The starting design is an antibody Fv set against a YjbQ family protein from Thermoprotei. Every structure and outcome here comes from computation, and none is confirmed by experiment.

Target: MPLGLRLARLTLDSPGYTAEDLTPAVLGLIRRQRLTNGVVTLYAASPGTAVVLIEYEPELLKDLEELIASLGGRSPVVSEALLGKEASAPVVRGSLETGRFKNFVFIDLSRSPGEKEVVAVLEGVFEGG

Starting design: VH: QVQLVQSGAEVKKPGSSVKVSCKASGGFSFFGRGGISWVRQAPGQGLEWMGGIYPRAGYTNYAQKFQGRVTITADESTSTAYMELSSLRSEDTAVYYCARVKLLNYLDVWGQGTTVTVSS VL: DIQMTQSPSSVSTSVGDRVTITCRASQDTDYLVAWYQQKPGKAPKLLIYDVFTLYSGVPSRFSGSGSGTDFTLTISTLQPEDFATYYCQQKSSSRGTFGGGTKVDIK

Structure prediction before any mutation:
Amino acid sequence: MPLGLRLARLTLDSPGYTAEDLTPAVLGLIRRQRLTNGVVTLYAASPGTAVVLIEYEPELLKDLEELIASLGGRSPVVSEALLGKEASAPVVRGSLETGRFKNFVFIDLSRSPGEKEVVAVLEGVFEGG
Amino acid sequence: QVQLVQSGAEVKKPGSSVKVSCKASGGFSFFGRGGISWVRQAPGQGLEWMGGIYPRAGYTNYAQKFQGRVTITADESTSTAYMELSSLRSEDTAVYYCARVKLLNYLDVWGQGTTVTVSS
Amino acid sequence: DIQMTQSPSSVSTSVGDRVTITCRASQDTDYLVAWYQQKPGKAPKLLIYDVFTLYSGVPSRFSGSGSGTDFTLTISTLQPEDFATYYCQQKSSSRGTFGGGTKVDIK
Repeated sequence: MPLGLRLARLTLDSPGYTAEDLTPAVLGLIRRQRLTNGVVTLYAASPGTAVVLIEYEPELLKDLEELIASLGGRSPVVSEALLGKEASAPVVRGSLETGRFKNFVFIDLSRSPGEKEVVAVLEGVFEGG
Repeated sequence: QVQLVQSGAEVKKPGSSVKVSCKASGGFSFFGRGGISWVRQAPGQGLEWMGGIYPRAGYTNYAQKFQGRVTITADESTSTAYMELSSLRSEDTAVYYCARVKLLNYLDVWGQGTTVTVSS
Repeated sequence: DIQMTQSPSSVSTSVGDRVTITCRASQDTDYLVAWYQQKPGKAPKLLIYDVFTLYSGVPSRFSGSGSGTDFTLTISTLQPEDFATYYCQQKSSSRGTFGGGTKVDIK
């Protein structure tokens, strides 16, 4: 059974210094592309941005912000490197396997309002081609 | 789950100002408070975007039509956004909504609306 | 500013009919289109974002399509609760722009 690869771009209108749960958008891509089994990878393509798999909970995101500030808070480049530019999760029978409480979370550590890009790479078996 | 609750209806005279509040519950403290947009709807008319604010980012923007008359602010300690419209005219009679704006350019949670009536 | 032109401005229709609403942007943008439903006296509700993606809890009879300057909301089999006014929205840069609305009324 041949494996496929499909790319999608998510263009975000970010104010800078924000976070957002992208899991609903990723589920939409999986459904639209009919990826049944494989992996989805998100890559934060804009400077000062990151994508992580973390619970999208207010207190946890607050703890993350405080940790980033304590470890490297002078440089957005260092902070994005520590958080990571990409995150991946398995897709099984058309569903994300991110764990019970984890979400694809986009983080913008820049103070630069504007368009930010996240690339989604879908790899695996696609139903109907 | 985020909910947006707005202040009550107001009756105002021409030339005065109105300040409408929008309190968020269930929001996130660091990044998760999100942005708040203000949208109004005059009787029998469509939806009109007025402006918005991202309090944590320190970013505010206004529709050109309202530049100079509208001021949008937020108080993080109370999780409340405010929209103040000055120099009121009869055509400012409308229902004023707040809504949470997502980075993918949609408004997913709306307040119940605040009716502002401007009459002499 | 981007102008969003919705058509038709109103439609009289019957339960079970297929309803198509179009929204045209004055400029080709890379920003996504969302669709909202509003009933009298109520706040708008999000139906569709990212042109095609159903918001949580929205029935599958609603669908979106389009690209570039032309976008479409379709109700495949109209139900009694679907009589309402529908708005498209496209955000260009940091400003939101709504279409003029389409009122879907019972015939």

Residues are numbered sequentially along each chain, not by an antibody scheme. Heavy-chain CDR-H3 lies against the target strands bearing Leu12, Asp13 and Glu20. CDR-H1 covers target Tyr17 to Ala19, and CDR-H2 gathers around the loop at target Pro15. The light chain reaches target Asp13, Arg32 and Glu115. Each round alters the incumbent, the best design so far, and is judged against it.

## Round 1: CDR-H1 and CDR-H2 aromatics

The changes are heavy-chain Phe30→Leu/Phe31→Val/Tyr54→Glu. Phe30 has no stable contact, Phe31 rests on target Tyr17, Thr18, Ala19 and Ile107, and Tyr54 leans on target Pro15.

Should these changes be made, recognition of the target is predicted to deteriorate sharply. No reliable pose emerges. Valine probably covers less than the ring it replaces, and glutamate is a poor partner for proline, but their effects cannot be separated.

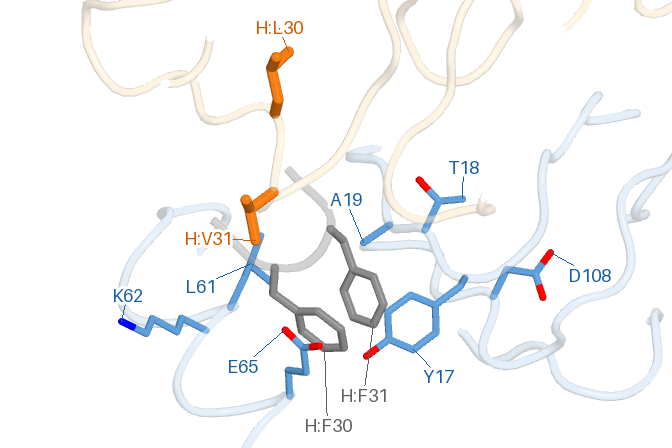
Heavy-chain Phe31→Val and Phe30→Leu, overlaid on the earlier pose near target Tyr17, Thr18 and Ala19, with old side chains gray, new ones orange and target residues blue. Throughout, dashed lines are the polar contacts of just the one model drawn; the text goes by what most predictions agree on, which may be fewer bonds.

## Round 2: Arg56, Leu104 and Tyr31

Heavy-chain Arg56→His/Leu104→Ala accompanies light-chain Tyr31→Asn. Arg56 forms a salt bridge with target Glu65, Leu104 touches target Leu12, and Tyr31 packs against and hydrogen-bonds to target Glu115.

Predicted binding after these changes is much weaker, and the model cannot place the antibody with confidence. Every replacement is shorter, and histidine is mostly uncharged, so several contacts may fail together.

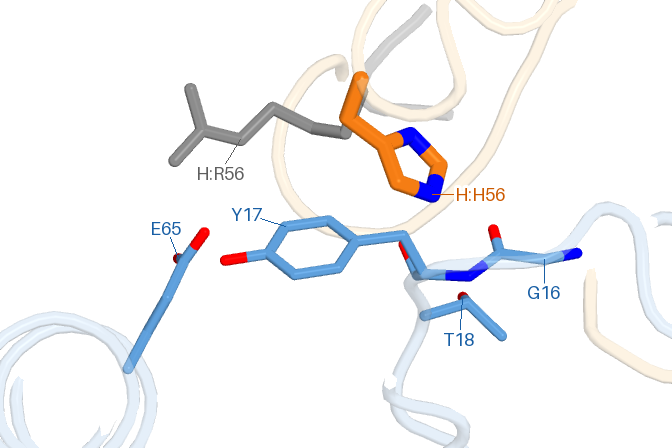
Heavy-chain Arg56→His beside target Gly16, Tyr17, Thr18 and Glu65.

## Round 3: CDR-H3 and CDR-L3

Heavy-chain Leu103→Gly joins light-chain Lys91→Arg/Ser93→Asn. Leu103 packs against target Leu12, Thr18, Glu20 and Phe106, while its backbone hydrogen-bonds to Asp13 and Glu20. Lys91 makes a salt bridge with target Asp13, which Ser93 only grazes.

The model reports greatly impaired binding, with no dependable pose. Glycine removes a central side chain and loosens the backbone, a plausible cause, though the light-chain changes may contribute.

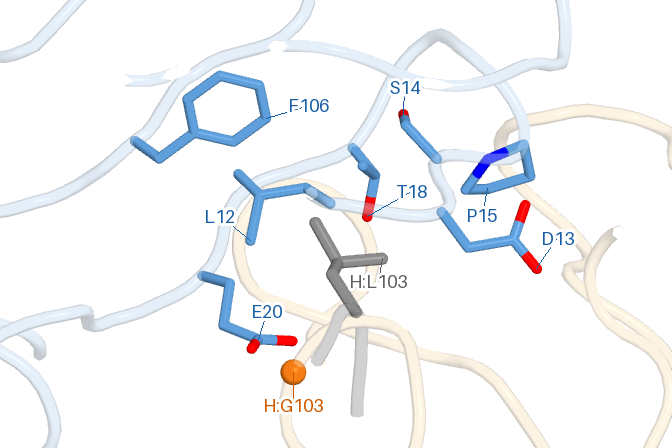
Heavy-chain Leu103→Gly, overlaid on the earlier pose among target Leu12, Asp13, Thr18, Glu20 and Phe106.

## Round 4: Ser29 and Lys102

The changes are heavy-chain Ser29→Phe/Lys102→Thr. Ser29 brushes target Pro58, and Lys102 lies against target Glu20.

With both made, recognition is expected to continue about unaltered, and the incumbent stays. Phe29 finds no lasting partner, and Thr102 hardly reaches Glu20. Heavy-chain Asn105 gains a hydrogen bond to target Asp13, while light-chain Tyr31 stops packing on target Glu115. Gains and losses may cancel.

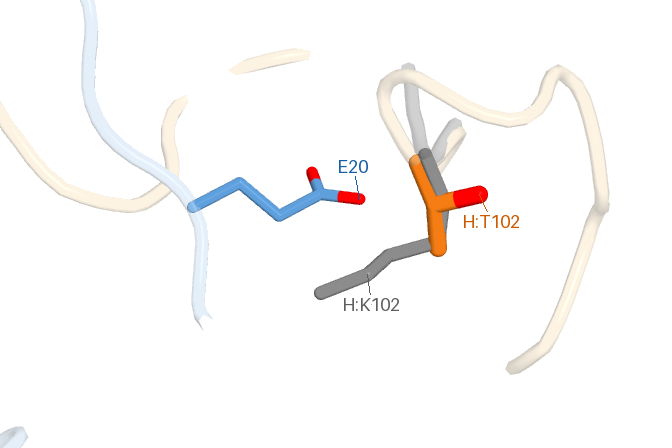
Heavy-chain Lys102→Thr beside target Glu20.

## Round 5: Ser29 alone

Heavy-chain Ser29→Phe now stands alone, again replacing the serine that brushes target Pro58.

Computed binding after this change is stronger, and the variant becomes the incumbent. Phe29 itself makes no stable contact, but heavy-chain Leu103 now also packs on target Ser14. The benefit seems indirect, perhaps through loop shape. By comparison, Lys102→Thr appears to have offset this gain in round 4, suggesting that the long, positive lysine suits target Glu20 better.

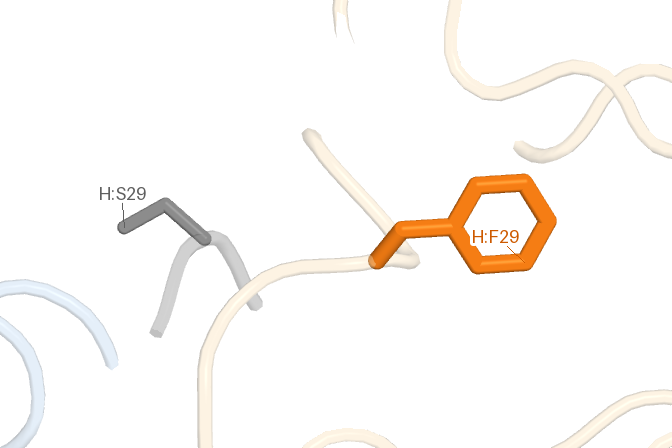
Heavy-chain Ser29→Phe, with the old binder overlaid on the new pose and no target residue near enough to draw.

## Round 6: Leu103 and the CDR-L2 region

Heavy-chain Leu103→Trp comes with light-chain Tyr49→His/Phe52→Ile. Leu103 sits between target Leu12 and Glu20, framework Tyr49 skims target Pro24, and Phe52 packs on target Arg32.

The prediction is severely impaired binding. Trp103 keeps Leu12 and Glu20 and reaches target Leu22, but gives up Ser14, Thr18, Phe106 and the backbone bond with Asp13. Ile52 still meets Arg32, while His49 has no steady partner. Heavy-chain Phe31 gains target Leu109, but heavy-chain Lys102 and light-chain Tyr31 lose their packing. The bulky indole may unseat CDR-H3, although it is not tested alone.

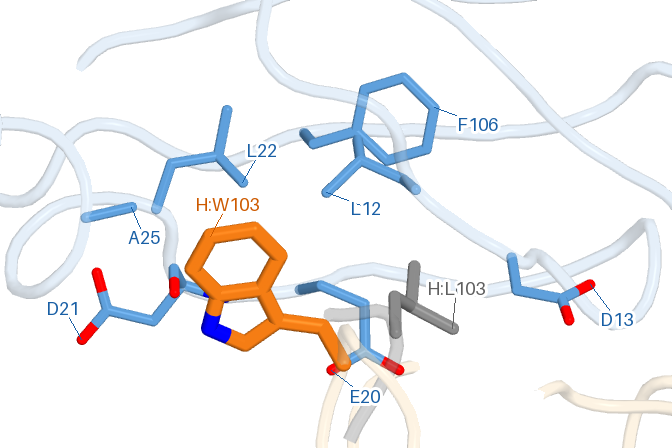
Heavy-chain Leu103→Trp among target Leu12, Asp13, Glu20, Leu22 and Phe106.

## Round 7: Arg56 and the CDR-H3 leucines

The changes are heavy-chain Arg56→Leu/Leu103→Phe/Leu104→Gly. Arg56 pairs with target Glu65, both leucines touch target Leu12, and the Leu103 backbone bonds to target Asp13 and Glu20.

Should they be made, modelled recognition deteriorates greatly, leaving no trustworthy pose. Leucine cannot form the salt bridge, phenylalanine may crowd the strands, and glycine offers Leu12 no side chain. Any of these could be responsible.

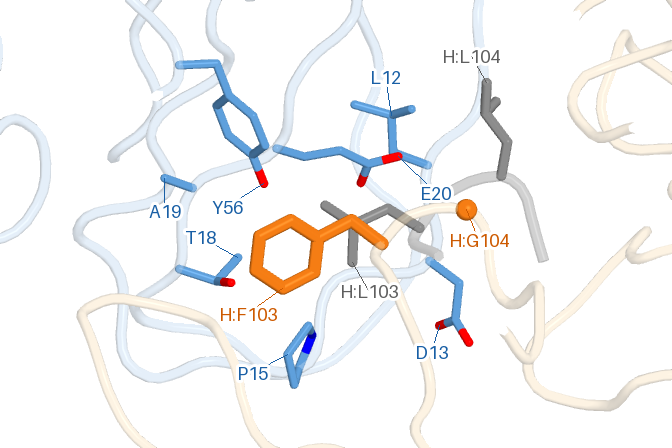
Heavy-chain Leu103→Phe and Leu104→Gly near target Leu12, Asp13, Thr18 and Glu20.

## Round 8: Gly35

Heavy-chain Gly35→Ile alters a CDR-H1 residue with no stable target contact.

Binding after this single change is predicted to be far weaker, and the pose becomes uncertain. Lost contacts cannot explain it. A branched side chain probably finds no room here and disturbs the neighbouring binding loops.

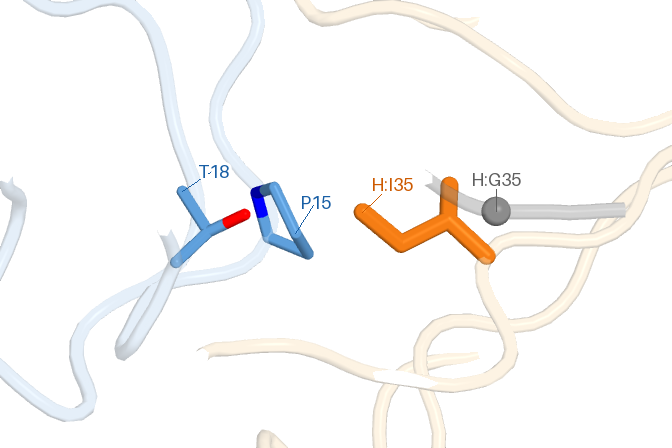
Heavy-chain Gly35→Ile with target Pro15 and Thr18.

## Round 9: Across the heavy-chain loops

The changes are heavy-chain Gly32→Met/Tyr59→Leu/Leu103→Phe. The Gly32 backbone hydrogen-bonds to target Tyr56, Tyr59 packs on target Pro15 and Pro113, and Leu103 rests against the Leu12 and Glu20 strands of the target.

The model indicates heavily impaired binding and settles on no clear pose. Methionine may disfavor a backbone shape open to glycine, and leucine lacks a flat face for the prolines. Phe103 again appears in a poor variant, again with other changes.

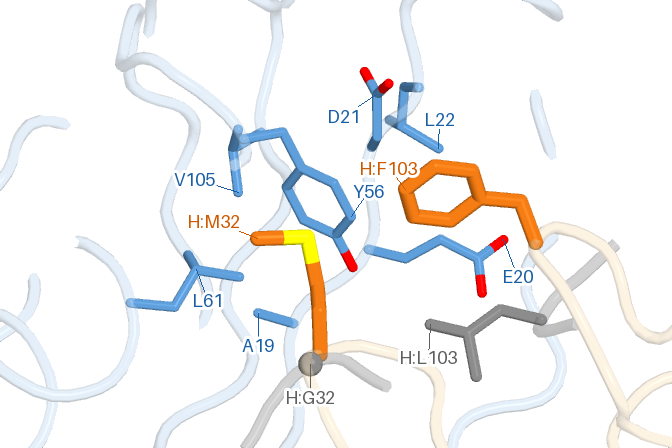
Heavy-chain Leu103→Phe and Gly32→Met, overlaid on the earlier pose near target Ala19, Glu20, Leu22 and Tyr56.

## Round 10: Phe28 and Gly35

Heavy-chain Phe28→Leu/Gly35→Ile changes two residues that lack steady contact with the target.

With this pair, recognition is predicted to deteriorate steeply, and no credible pose is found. Ile35 has the same effect alone, so the result says little about Leu28.

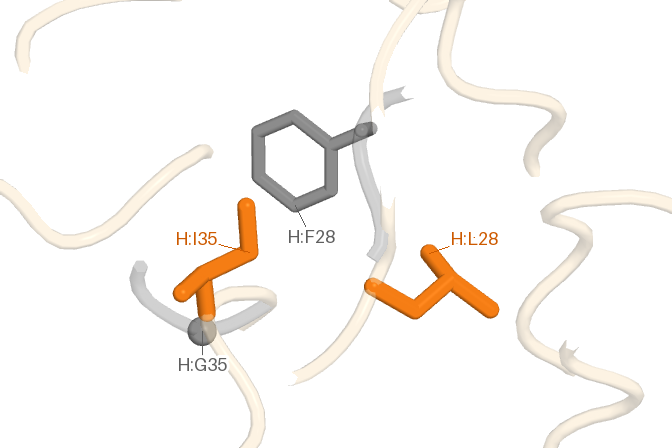
Heavy-chain Gly35→Ile and Phe28→Leu, overlaid on the earlier pose with no target residue near enough to draw.

## Round 11: Tyr49

Light-chain Tyr49→Asn replaces the framework ring that skims target Pro24.

Modelled binding after the change is weaker. Asn49 makes no lasting contact, and light-chain Tyr31 loses both its packing and its hydrogen bond with target Glu115. The smaller residue may let the light chain settle differently in this background.

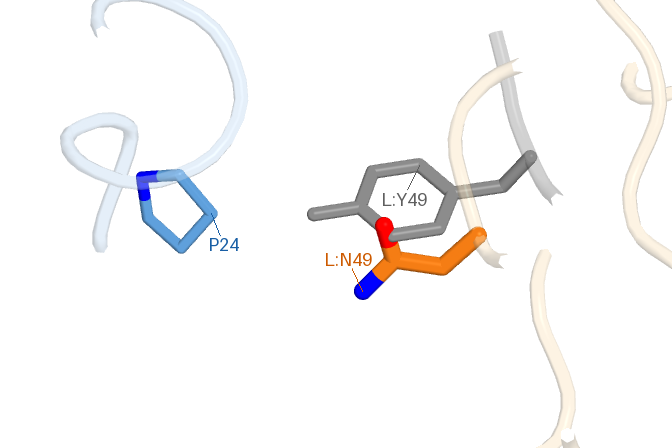
Light-chain Tyr49→Asn near target Pro24.

## Round 12: Arg56 and Tyr59

Heavy-chain Arg56→Asn/Tyr59→Lys replaces the partner of target Glu65 and the ring against target Pro15 and Pro113.

The computed outcome is strongly impaired binding, and the pose shifts. Asn56 hydrogen-bonds to the backbone of target Gly16 and Tyr17, while Lys59 holds nothing steadily. Heavy-chain Phe28 and Phe31 and light-chain Thr53 find new contacts, but heavy-chain Gly32 releases target Tyr56 and light-chain Tyr31 releases Glu115. The new contacts apparently cannot replace the salt bridge and proline packing.

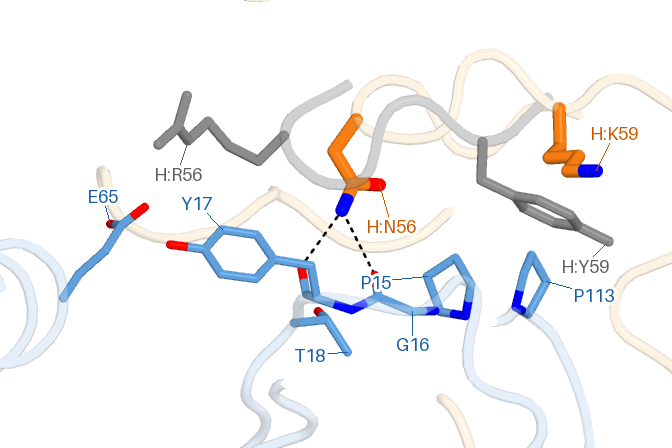
Heavy-chain Arg56→Asn and Tyr59→Lys near target Pro15, Gly16, Tyr17, Glu65 and Pro113.

## Round 13: Tyr31

Light-chain Tyr31→Met removes the ring and hydroxyl that engage target Glu115.

Should this change be made, predicted recognition continues essentially unaltered, and the incumbent stays. Met31 has no stable contact, so the Glu115 interaction seems dispensable, perhaps because water serves that carboxylate equally well. Its loss is therefore an unlikely explanation for round 11.

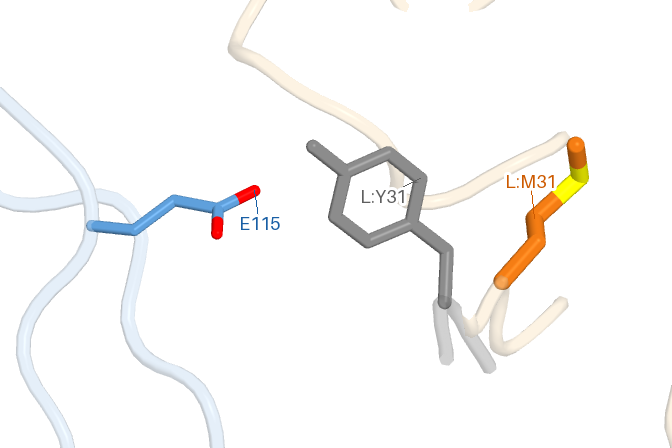
Light-chain Tyr31→Met beside target Glu115.

## Round 14: CDR-H2

The changes are heavy-chain Tyr54→His/Arg56→Asn/Ala57→Pro. Tyr54 and Ala57 flank target Pro15, and Arg56 pairs with target Glu65.

Binding after these changes is expected to be far weaker. His54 and Pro57 both keep contact with Pro15, but Asn56 merely grazes target Gly16. The missing salt bridge is the most visible loss and a likely cause, though proline could also strain the loop.

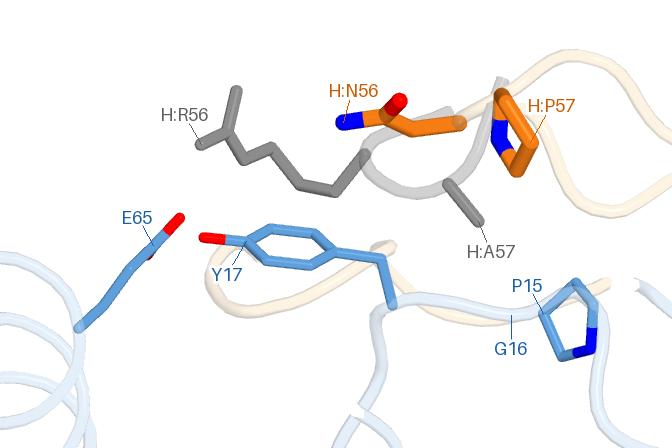
Heavy-chain Ala57→Pro and Arg56→Asn near target Pro15, Gly16, Tyr17 and Glu65.

## Round 15: Phe28, Arg33 and Tyr49

Heavy-chain Phe28→Leu/Arg33→Ser joins light-chain Tyr49→Asn. Phe28 has no steady partner, Arg33 brushes target Tyr56 and Pro58, and Tyr49 skims target Pro24.

The model predicts improved binding, and all three changes pass into the new incumbent. None of the new residues touches the target steadily, so contacts do not explain the gain. Since Asn49 is unfavorable alone, the heavy-chain changes presumably outweigh or alter its effect.

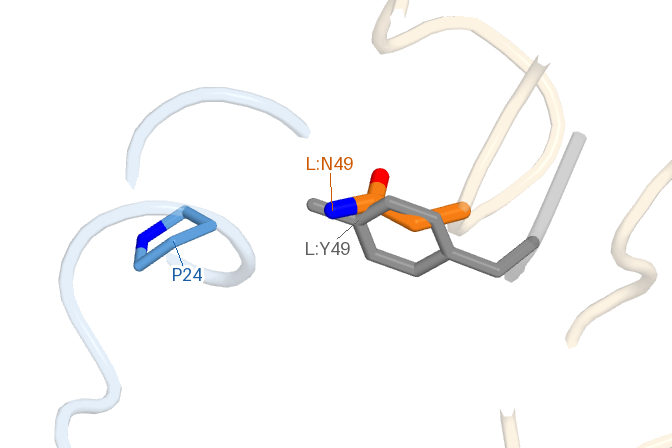
Light-chain Tyr49→Asn with target Pro24.

## Round 16: Leu103 and Leu32

Heavy-chain Leu103→Pro accompanies light-chain Leu32→Pro. Leu103 packs on target Leu12, Ser14, Thr18, Glu20 and Phe106, with backbone bonds to Asp13 and Glu20. Leu32 has no stable contact.

With both changes, recognition is predicted to improve, and the variant becomes the incumbent. Pro103 keeps Leu12, Ser14, Glu20 and the backbone bond with Asp13. Lacking an amide hydrogen, it gives up the bond to Glu20, but heavy-chain Asn105 gains one through its backbone.

Pro32 grazes target Thr11, to which light-chain Asp30 now makes a backbone hydrogen bond. Asp30 also nears the like charge of target Glu115, and light-chain Tyr31 loses its hydrogen bond there. The prolines may stiffen their loops in useful shapes, but neither can be credited alone.

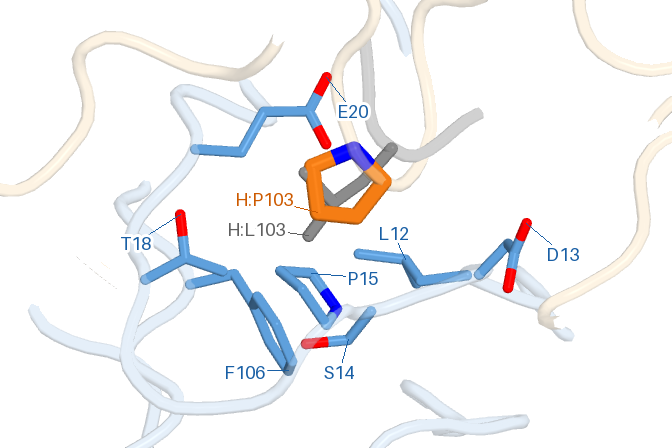
Heavy-chain Leu103→Pro among target Leu12, Asp13, Ser14 and Glu20.

## The resulting design

The best design overall is that of round 16, carrying heavy-chain Phe28→Leu/Ser29→Phe/Arg33→Ser/Leu103→Pro and light-chain Leu32→Pro/Tyr49→Asn. Its predicted binding is far better than that of the start, and its interface is modelled with confidence.

Final design: VH: QVQLVQSGAEVKKPGSSVKVSCKASGGLFFFGSGGISWVRQAPGQGLEWMGGIYPRAGYTNYAQKFQGRVTITADESTSTAYMELSSLRSEDTAVYYCARVKPLNYLDVWGQGTTVTVSS VL: DIQMTQSPSSVSTSVGDRVTITCRASQDTDYPVAWYQQKPGKAPKLLINDVFTLYSGVPSRFSGSGSGTDFTLTISTLQPEDFATYYCQQKSSSRGTFGGGTKVDIK

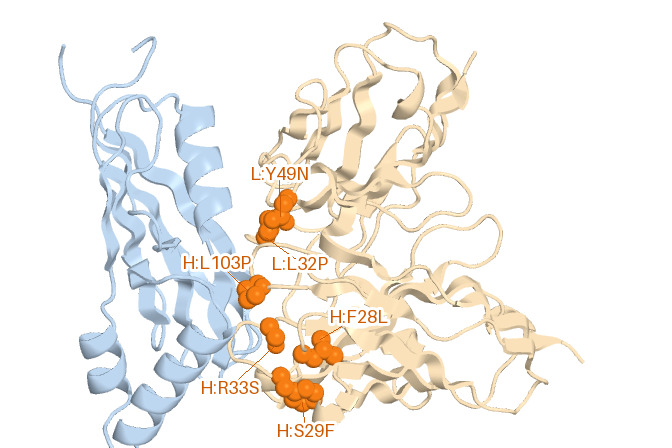
The final complex, with the target pale blue, the binder pale orange and side chains that differ from the start as orange spheres.

## What the target asks of a binder

The predictions favor a CDR-H3 that hydrogen-bonds through its backbone to target Asp13 and Glu20. Heavy-chain position 103 suits a compact nonpolar residue, proline or leucine, with Leu104 against target Leu12 and Lys102 against Glu20. Around this core, the favored designs keep heavy-chain Phe31 over target Tyr17 to Ala19, Gly32 at target Tyr56, the Tyr54 and Tyr59 rings on target Pro15, and a long positive Arg56 reaching target Glu65. Most of these preferences are inferred from combined changes.

The predictions argue against isoleucine at heavy-chain position 35 and, less directly, against glycine or aromatics at 103 and loss of the Arg56 charge. The light-chain hydrogen bond to target Glu115 appears optional. Positions with little or no target contact, such as heavy-chain 29, offer room for predicted gains, provided the central contacts stay in place.